Interviewer: A tryptophan on a strand marks this site on an inositol monophosphatase family protein from Corynebacterium belfantii.

The target sequence: MRPDDGMLGEEGAESSGSTGITWIVDPIDGTVNFIYGIPQYAVSLAACIGENIVAGAVINVATSDLYVAANGSGAFVLRGDSDALKAIEVSTCSNLQRALIASGFSYSSQSREDQAKLLVSLLPRVRDIRRFGSVALDLCAVAEGRVDGYYEHGLNAWDFAAGALIAQEAGAKIRRPELKLASSAGGTTFG

The starting minibinder: MKLRVRFEVDEDGRAVLRSDTELSLPELAALARELLRQLQAAFERDGGRDPYVATRFDIEIEREQ

In silico complex, binder last:
């Protein structure tokens, strides 16, 4: 144990700037696409304070498009190598029968059976489905109005955290799982 | 600002790092771009075989004024 590690934990910092921010990183969202060479995968980075996602960034590796948002800021994209923040917002679609919906499927065959049953019900009620292969980029597509909605069950925090904030700041209504983050300083026990 | 981060994967598969300041949107974008650069460099050093080869590394990001 290095003294620096112990001293940081011993400080028991109560300031939000010292120990209050947890960064959730998905180094490759869309791993199957990456393995197969399909250019739809991303690096996802989210900042959280407790259960609150306070900042998020998603970069499409293939295009270099970079999506960013923070609480209350709105959502933005930087296209390619540009440093210019371009504001983005969700589509105005309010009719499910006209909606383009993105989704993904679990690796578990039991989960996929349940997803298939839902899909049978959903398909006659929407315009179409898209299964692009990256949760983070699907949520960014919602944020910039390229699809009208997104759903998936069974996601982990690193799959959705950045994208959910970006979509929320672009005007989407978000329903998401709890982040289930460990307690910060002093909450190091198992219980 | 310089931000030293280390990615560690816990038993839940979560990569976690710590920061003592909030970032502006330009700073967040710079962090994301530097993270991508570091990941791509680590992947190239591994010969492109394993997308998770760079689960531990240090990143420094210069704050742009």

How do they meet?

Designer: A binder strand pairs with the strand carrying target Trp23, while the binder's helix covers neighbouring hydrophobic residues. All structures and binding effects here are predicted rather than measured.

Interviewer: Would binder substitutions A15K and R33H improve this template?

Designer: No, a predicted setback. Strand residue Ala15 touches target Val25, while helix residue Arg33 hydrogen-bonds to the target's Gly80 and Ser82 backbone and salt-bridges its Asp83. Histidine probably lacks the reach and charge, but the variant cannot be placed reliably.

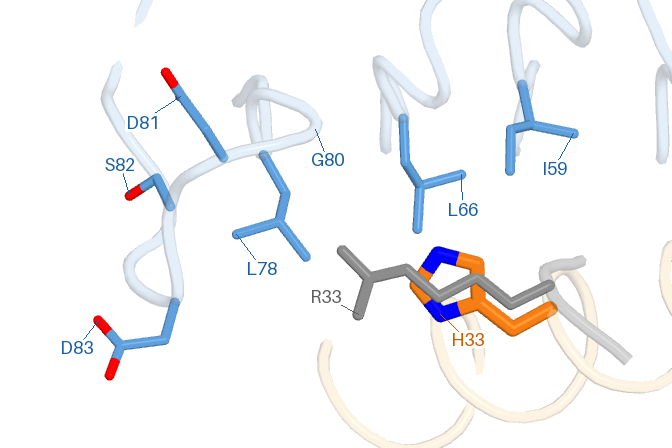
R33H near target Leu66 and Asp83, with the old side chain gray, the new orange and target residues blue. Only one of the repeated predictions is pictured each time, with dashes for its possible hydrogen bonds; only those that persist from model to model count as bonds in the text.

Interviewer: Is binding worse or better with V5F and R6I?

Designer: Better, by prediction, so this becomes the template. On the first strand, Phe5 reaches target Trp23, which valine does not. That aromatic packing plausibly helps, since position 6 makes no lasting contact either way.

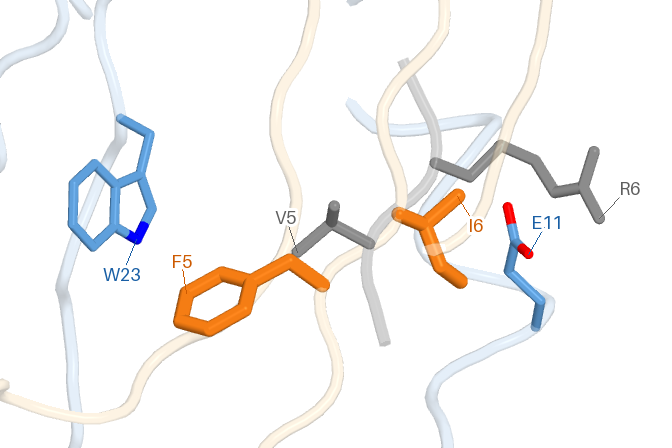
V5F and R6I near target Glu11 and Trp23, with the old binder overlaid on the new pose.

Interviewer: Would R18W with L28H make a stronger or weaker candidate?

Designer: Much weaker, predictions suggest. Strand residue 18 gains target Met7, Ala13 and Gly20, but helix residue 28 trades target Gly56 and Val68 for Ala55. Polar histidine probably suits that hydrophobic pocket poorly.

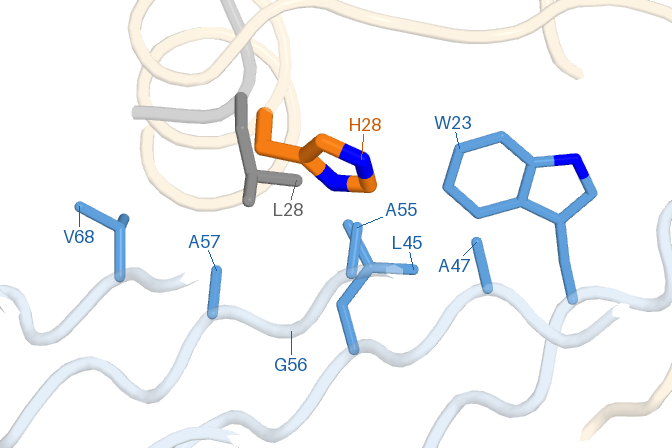
L28H among target Trp23, Ala57 and Val68.

Interviewer: How do F5N and E22T affect the bound state?

Designer: It is greatly destabilised in the model. Position 5 loses target Trp23, and loop position 22 loses its faint contact with target Ile21. Removing the aromatic ring is the likelier cause.

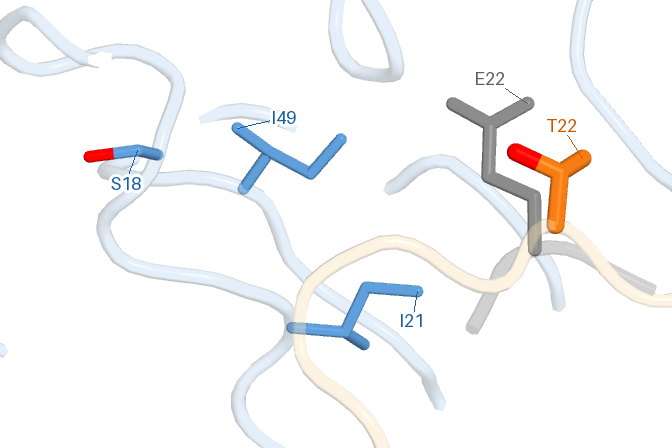
E22T near target Ile21.

Interviewer: Would swapping the template for R18E with L28H improve our hit?

Designer: No, a large predicted setback, with no dependable pose. Arg18 has no lasting contact to lose, and both variants containing His28 fare badly, which casts suspicion on the histidine.

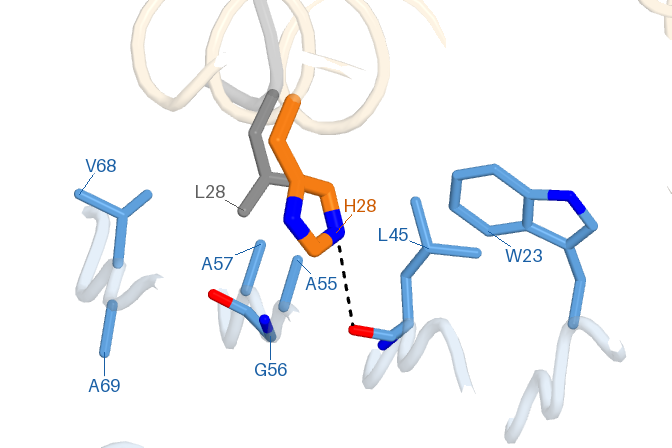
L28H near target Trp23, Leu45 and Val68.

Interviewer: Is binding worse or better with V16I and R33Q?

Designer: Predicted to be worse. The binder shifts, and strand residue Ile16 newly grazes target Leu8. Gln33 keeps target Leu66 but loses arginine's hydrogen bonds and salt bridge, again suggesting that length and charge matter.

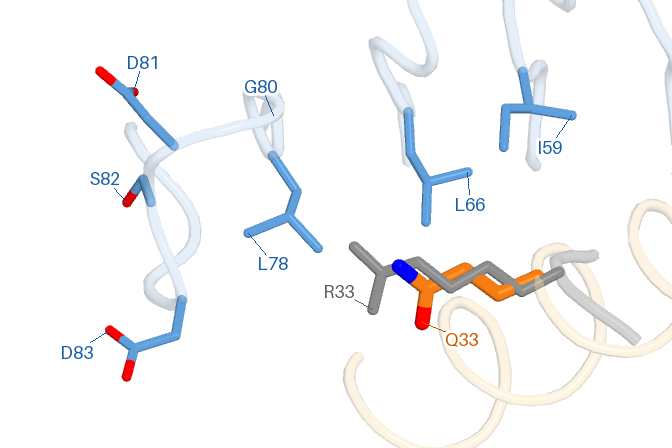
R33Q near target Gly80, Ser82 and Asp83.

Interviewer: Is the L31K, L36F variant a stronger or weaker candidate?

Designer: Far weaker, the model indicates. In the template's helix, Leu31 meets target Trp23 and Leu45, and Leu36 meets target Ile59 and Val61. Burying a charge at 31 may be costly, though no trustworthy pose emerges.

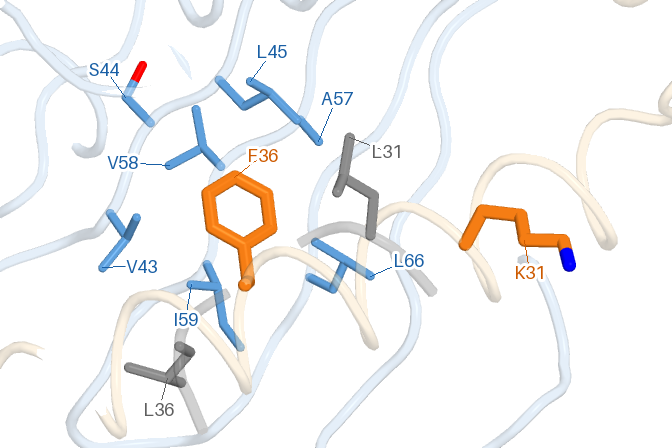
L31K and L36F near target Leu45 and Ile59.

Interviewer: What do D10N and D12L do to the bound state?

Designer: It is essentially unaltered in the prediction, so the template stays. Neither loop aspartate holds the target, and of their replacements only Leu12 brushes target Trp158.

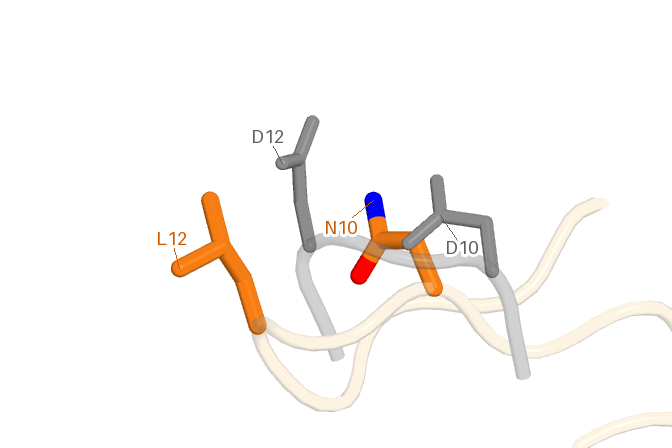
D10N and D12L, with the old binder overlaid on the new pose and no target residue close enough to draw.

Interviewer: Would A15I with L31Y be an improvement?

Designer: No, a large computed setback. Both positions keep their target partners, but binder Phe5 loses target Trp23. The added bulk may disturb the packing around that tryptophan.

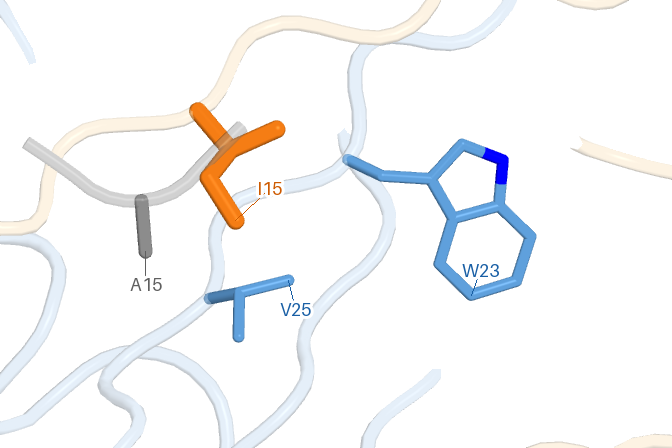
A15I near target Trp23 and Val25, with the old binder overlaid on the new pose.

Interviewer: Is binding worse or better with L25I and L31H?

Designer: Much worse, by prediction, and the pose is uncertain. Helix residue Leu25 normally rests against target Val68, Ala69, Ala70 and Phe76. Isoleucine's branching might interfere, but lysine, tyrosine and histidine at 31 all accompany large losses, suggesting that position prefers leucine.

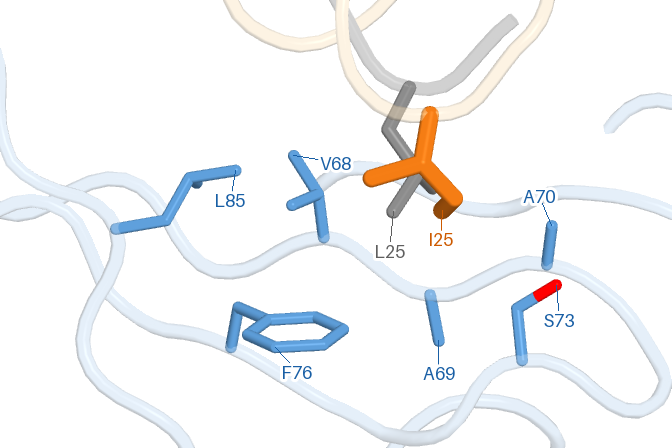
L25I near target Val68 and Phe76.

Interviewer: Would L17H with E22I be stronger or weaker?

Designer: Neither; it seems equivalent in the model, and is not kept. Strand residue 17 still lies against target Trp23 and gains a backbone hydrogen bond to it, which needs no particular side chain. Ile22, like glutamate, only skims target Ile21.

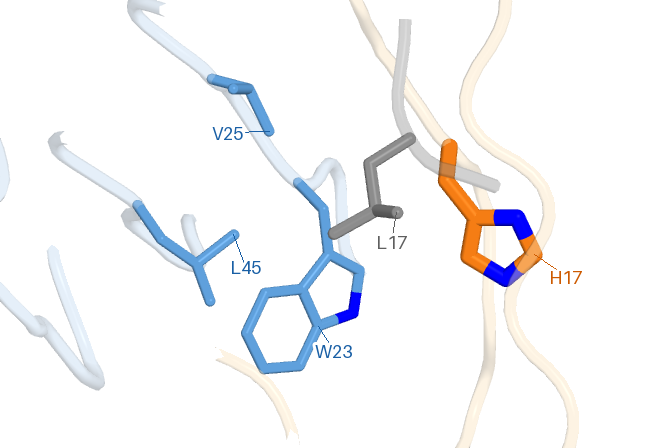
L17H near target Trp23 and Val25.

Interviewer: How would you characterise the impact of F43W and T55I?

Designer: The bound state's predicted stability is about unchanged, so the template stands. The pose shifts, and helix residue 43 adds target Ile28 and Val61 to its Phe34 contact, without evident benefit. Loop residue 55 stays unengaged.

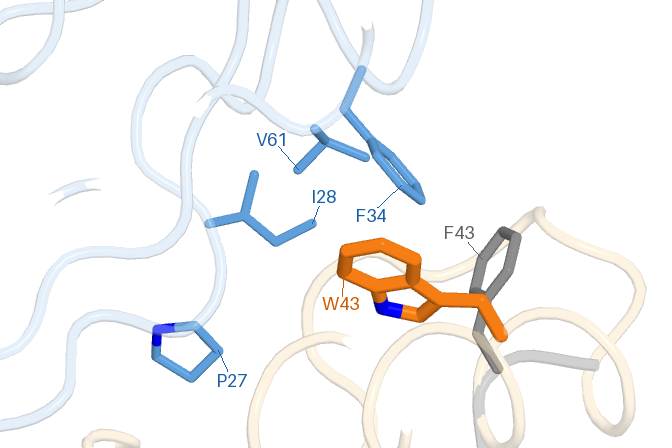
F43W near target Ile28, Phe34 and Val61.

Interviewer: Would E22L with L36K improve our hit?

Designer: Yes, a large predicted improvement, and the new template. Leu22 settles against target Ile21. Lys36 keeps target Ile59 and Val61, presumably through its hydrocarbon stem, and adds a hydrogen bond to target Ser64. Binder Gln40 also gains one to target Val61's backbone. Either substitution, or both, could be responsible.

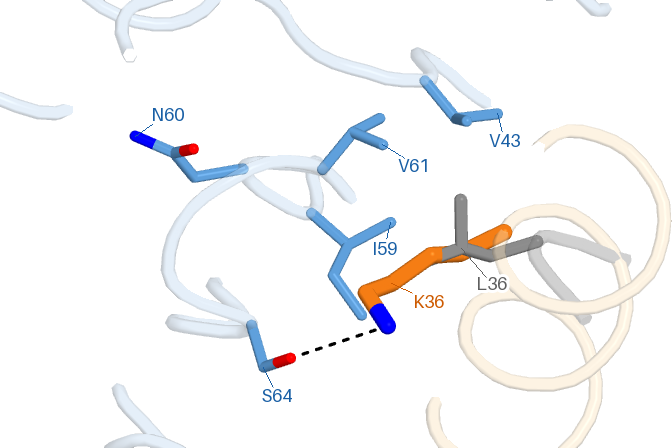
L36K near target Ile59, Val61 and Ser64.

Interviewer: Is binding worse or better with L39V and Q40W?

Designer: Worse, the prediction says. In the helix, position 39 exchanges light contacts for packing against target Ile28. Trp40 reaches target Phe34 but gives up the hydrogen bond to target Val61, and binder Lys36 no longer packs against target Ser64. Those losses may outweigh the gains.

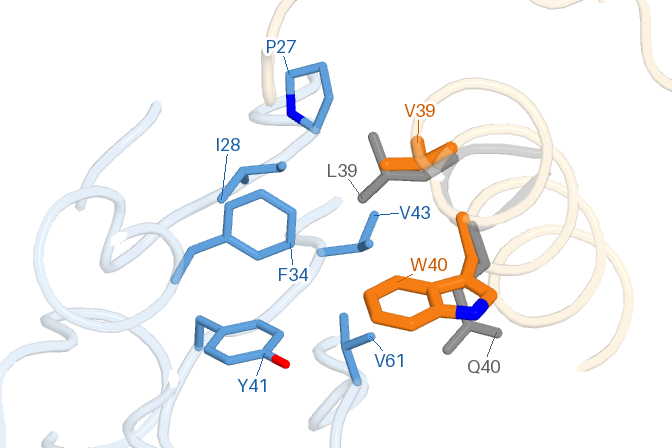
L39V and Q40W near target Ile28, Phe34 and Val61.

Interviewer: Would L28F with Y52S make a stronger or weaker candidate?

Designer: Much weaker, as modelled. Phe28 adds target Ala46, Ala47 and Ala55 but leaves target Val68. Loop residue 52 loses target Thr31, and binder Gln40 loses its hydrogen bond. The ring may overfill the pocket, though removing tyrosine could also matter.

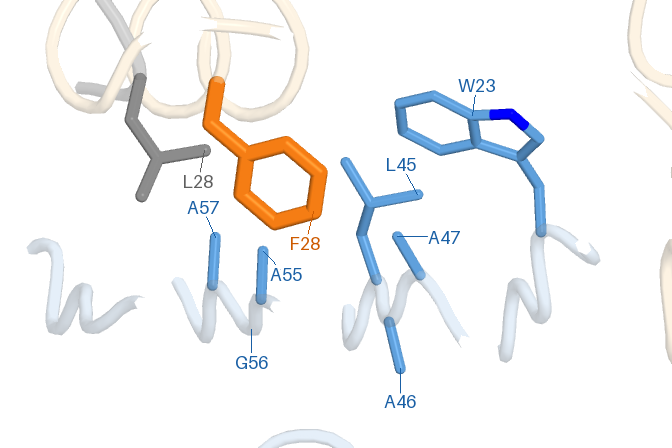
L28F among target Trp23, Leu45 and Ala55.

Interviewer: How do R14W and L25F affect the bound state?

Designer: It is predicted to be destabilised. Loop residue 14 keeps target Trp158 and gains target Ile24, but loses its hydrogen bond to target Leu181's backbone. Phe25 adds target Ser73 and Leu85, while binder Arg33 loses its bond to target Gly80. Extra packing apparently fails to compensate.

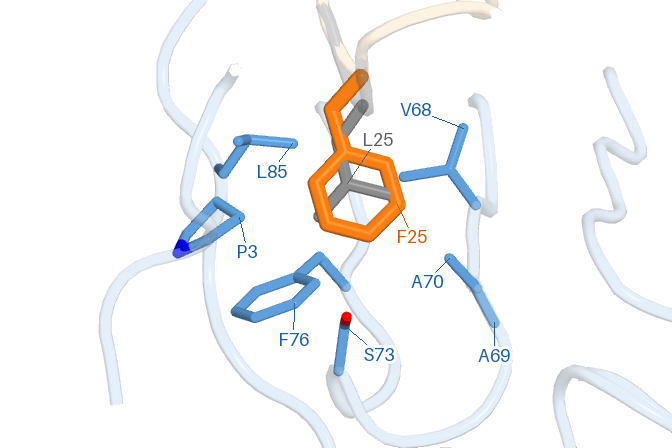
L25F near target Ser73, Phe76 and Leu85.

Interviewer: Which variant ranks highest overall?

Designer: The one carrying V5F, R6I, E22L and L36K, predicted to bind far better than the start, with a confidently modelled interface.

Its sequence: MKLRFIFEVDEDGRAVLRSDTLLSLPELAALARELKRQLQAAFERDGGRDPYVATRFDIEIEREQ

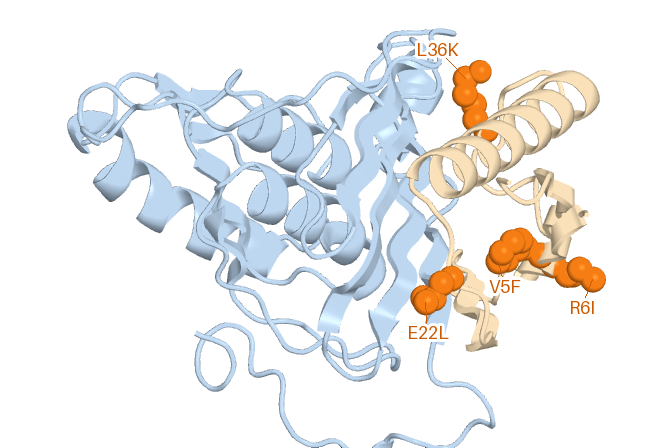
The final complex, target pale blue and binder pale orange, with side chains that differ from the start as orange spheres.

Interviewer: What does this target want from a binder?

Designer: The predictions favour backbone pairing along target Ile21, Trp23 and Val25, with an aromatic ring at binder position 5 against the tryptophan and leucine at 22 against the isoleucine. Binder leucines at 25, 28 and 31 cover the adjoining hydrophobic surface. Around it, they favour long side chains that donate hydrogen bonds: binder Arg14 to target Leu181, Arg33 to the target loop bearing Asp83, Lys36 to target Ser64, and Gln40 to target Val61.

They disfavour polar or bulky replacements at 28 and 31, shorter residues at 33, and trading hydrogen bonds for larger rings. Because the substitutions come in pairs, each single-position preference remains an inference.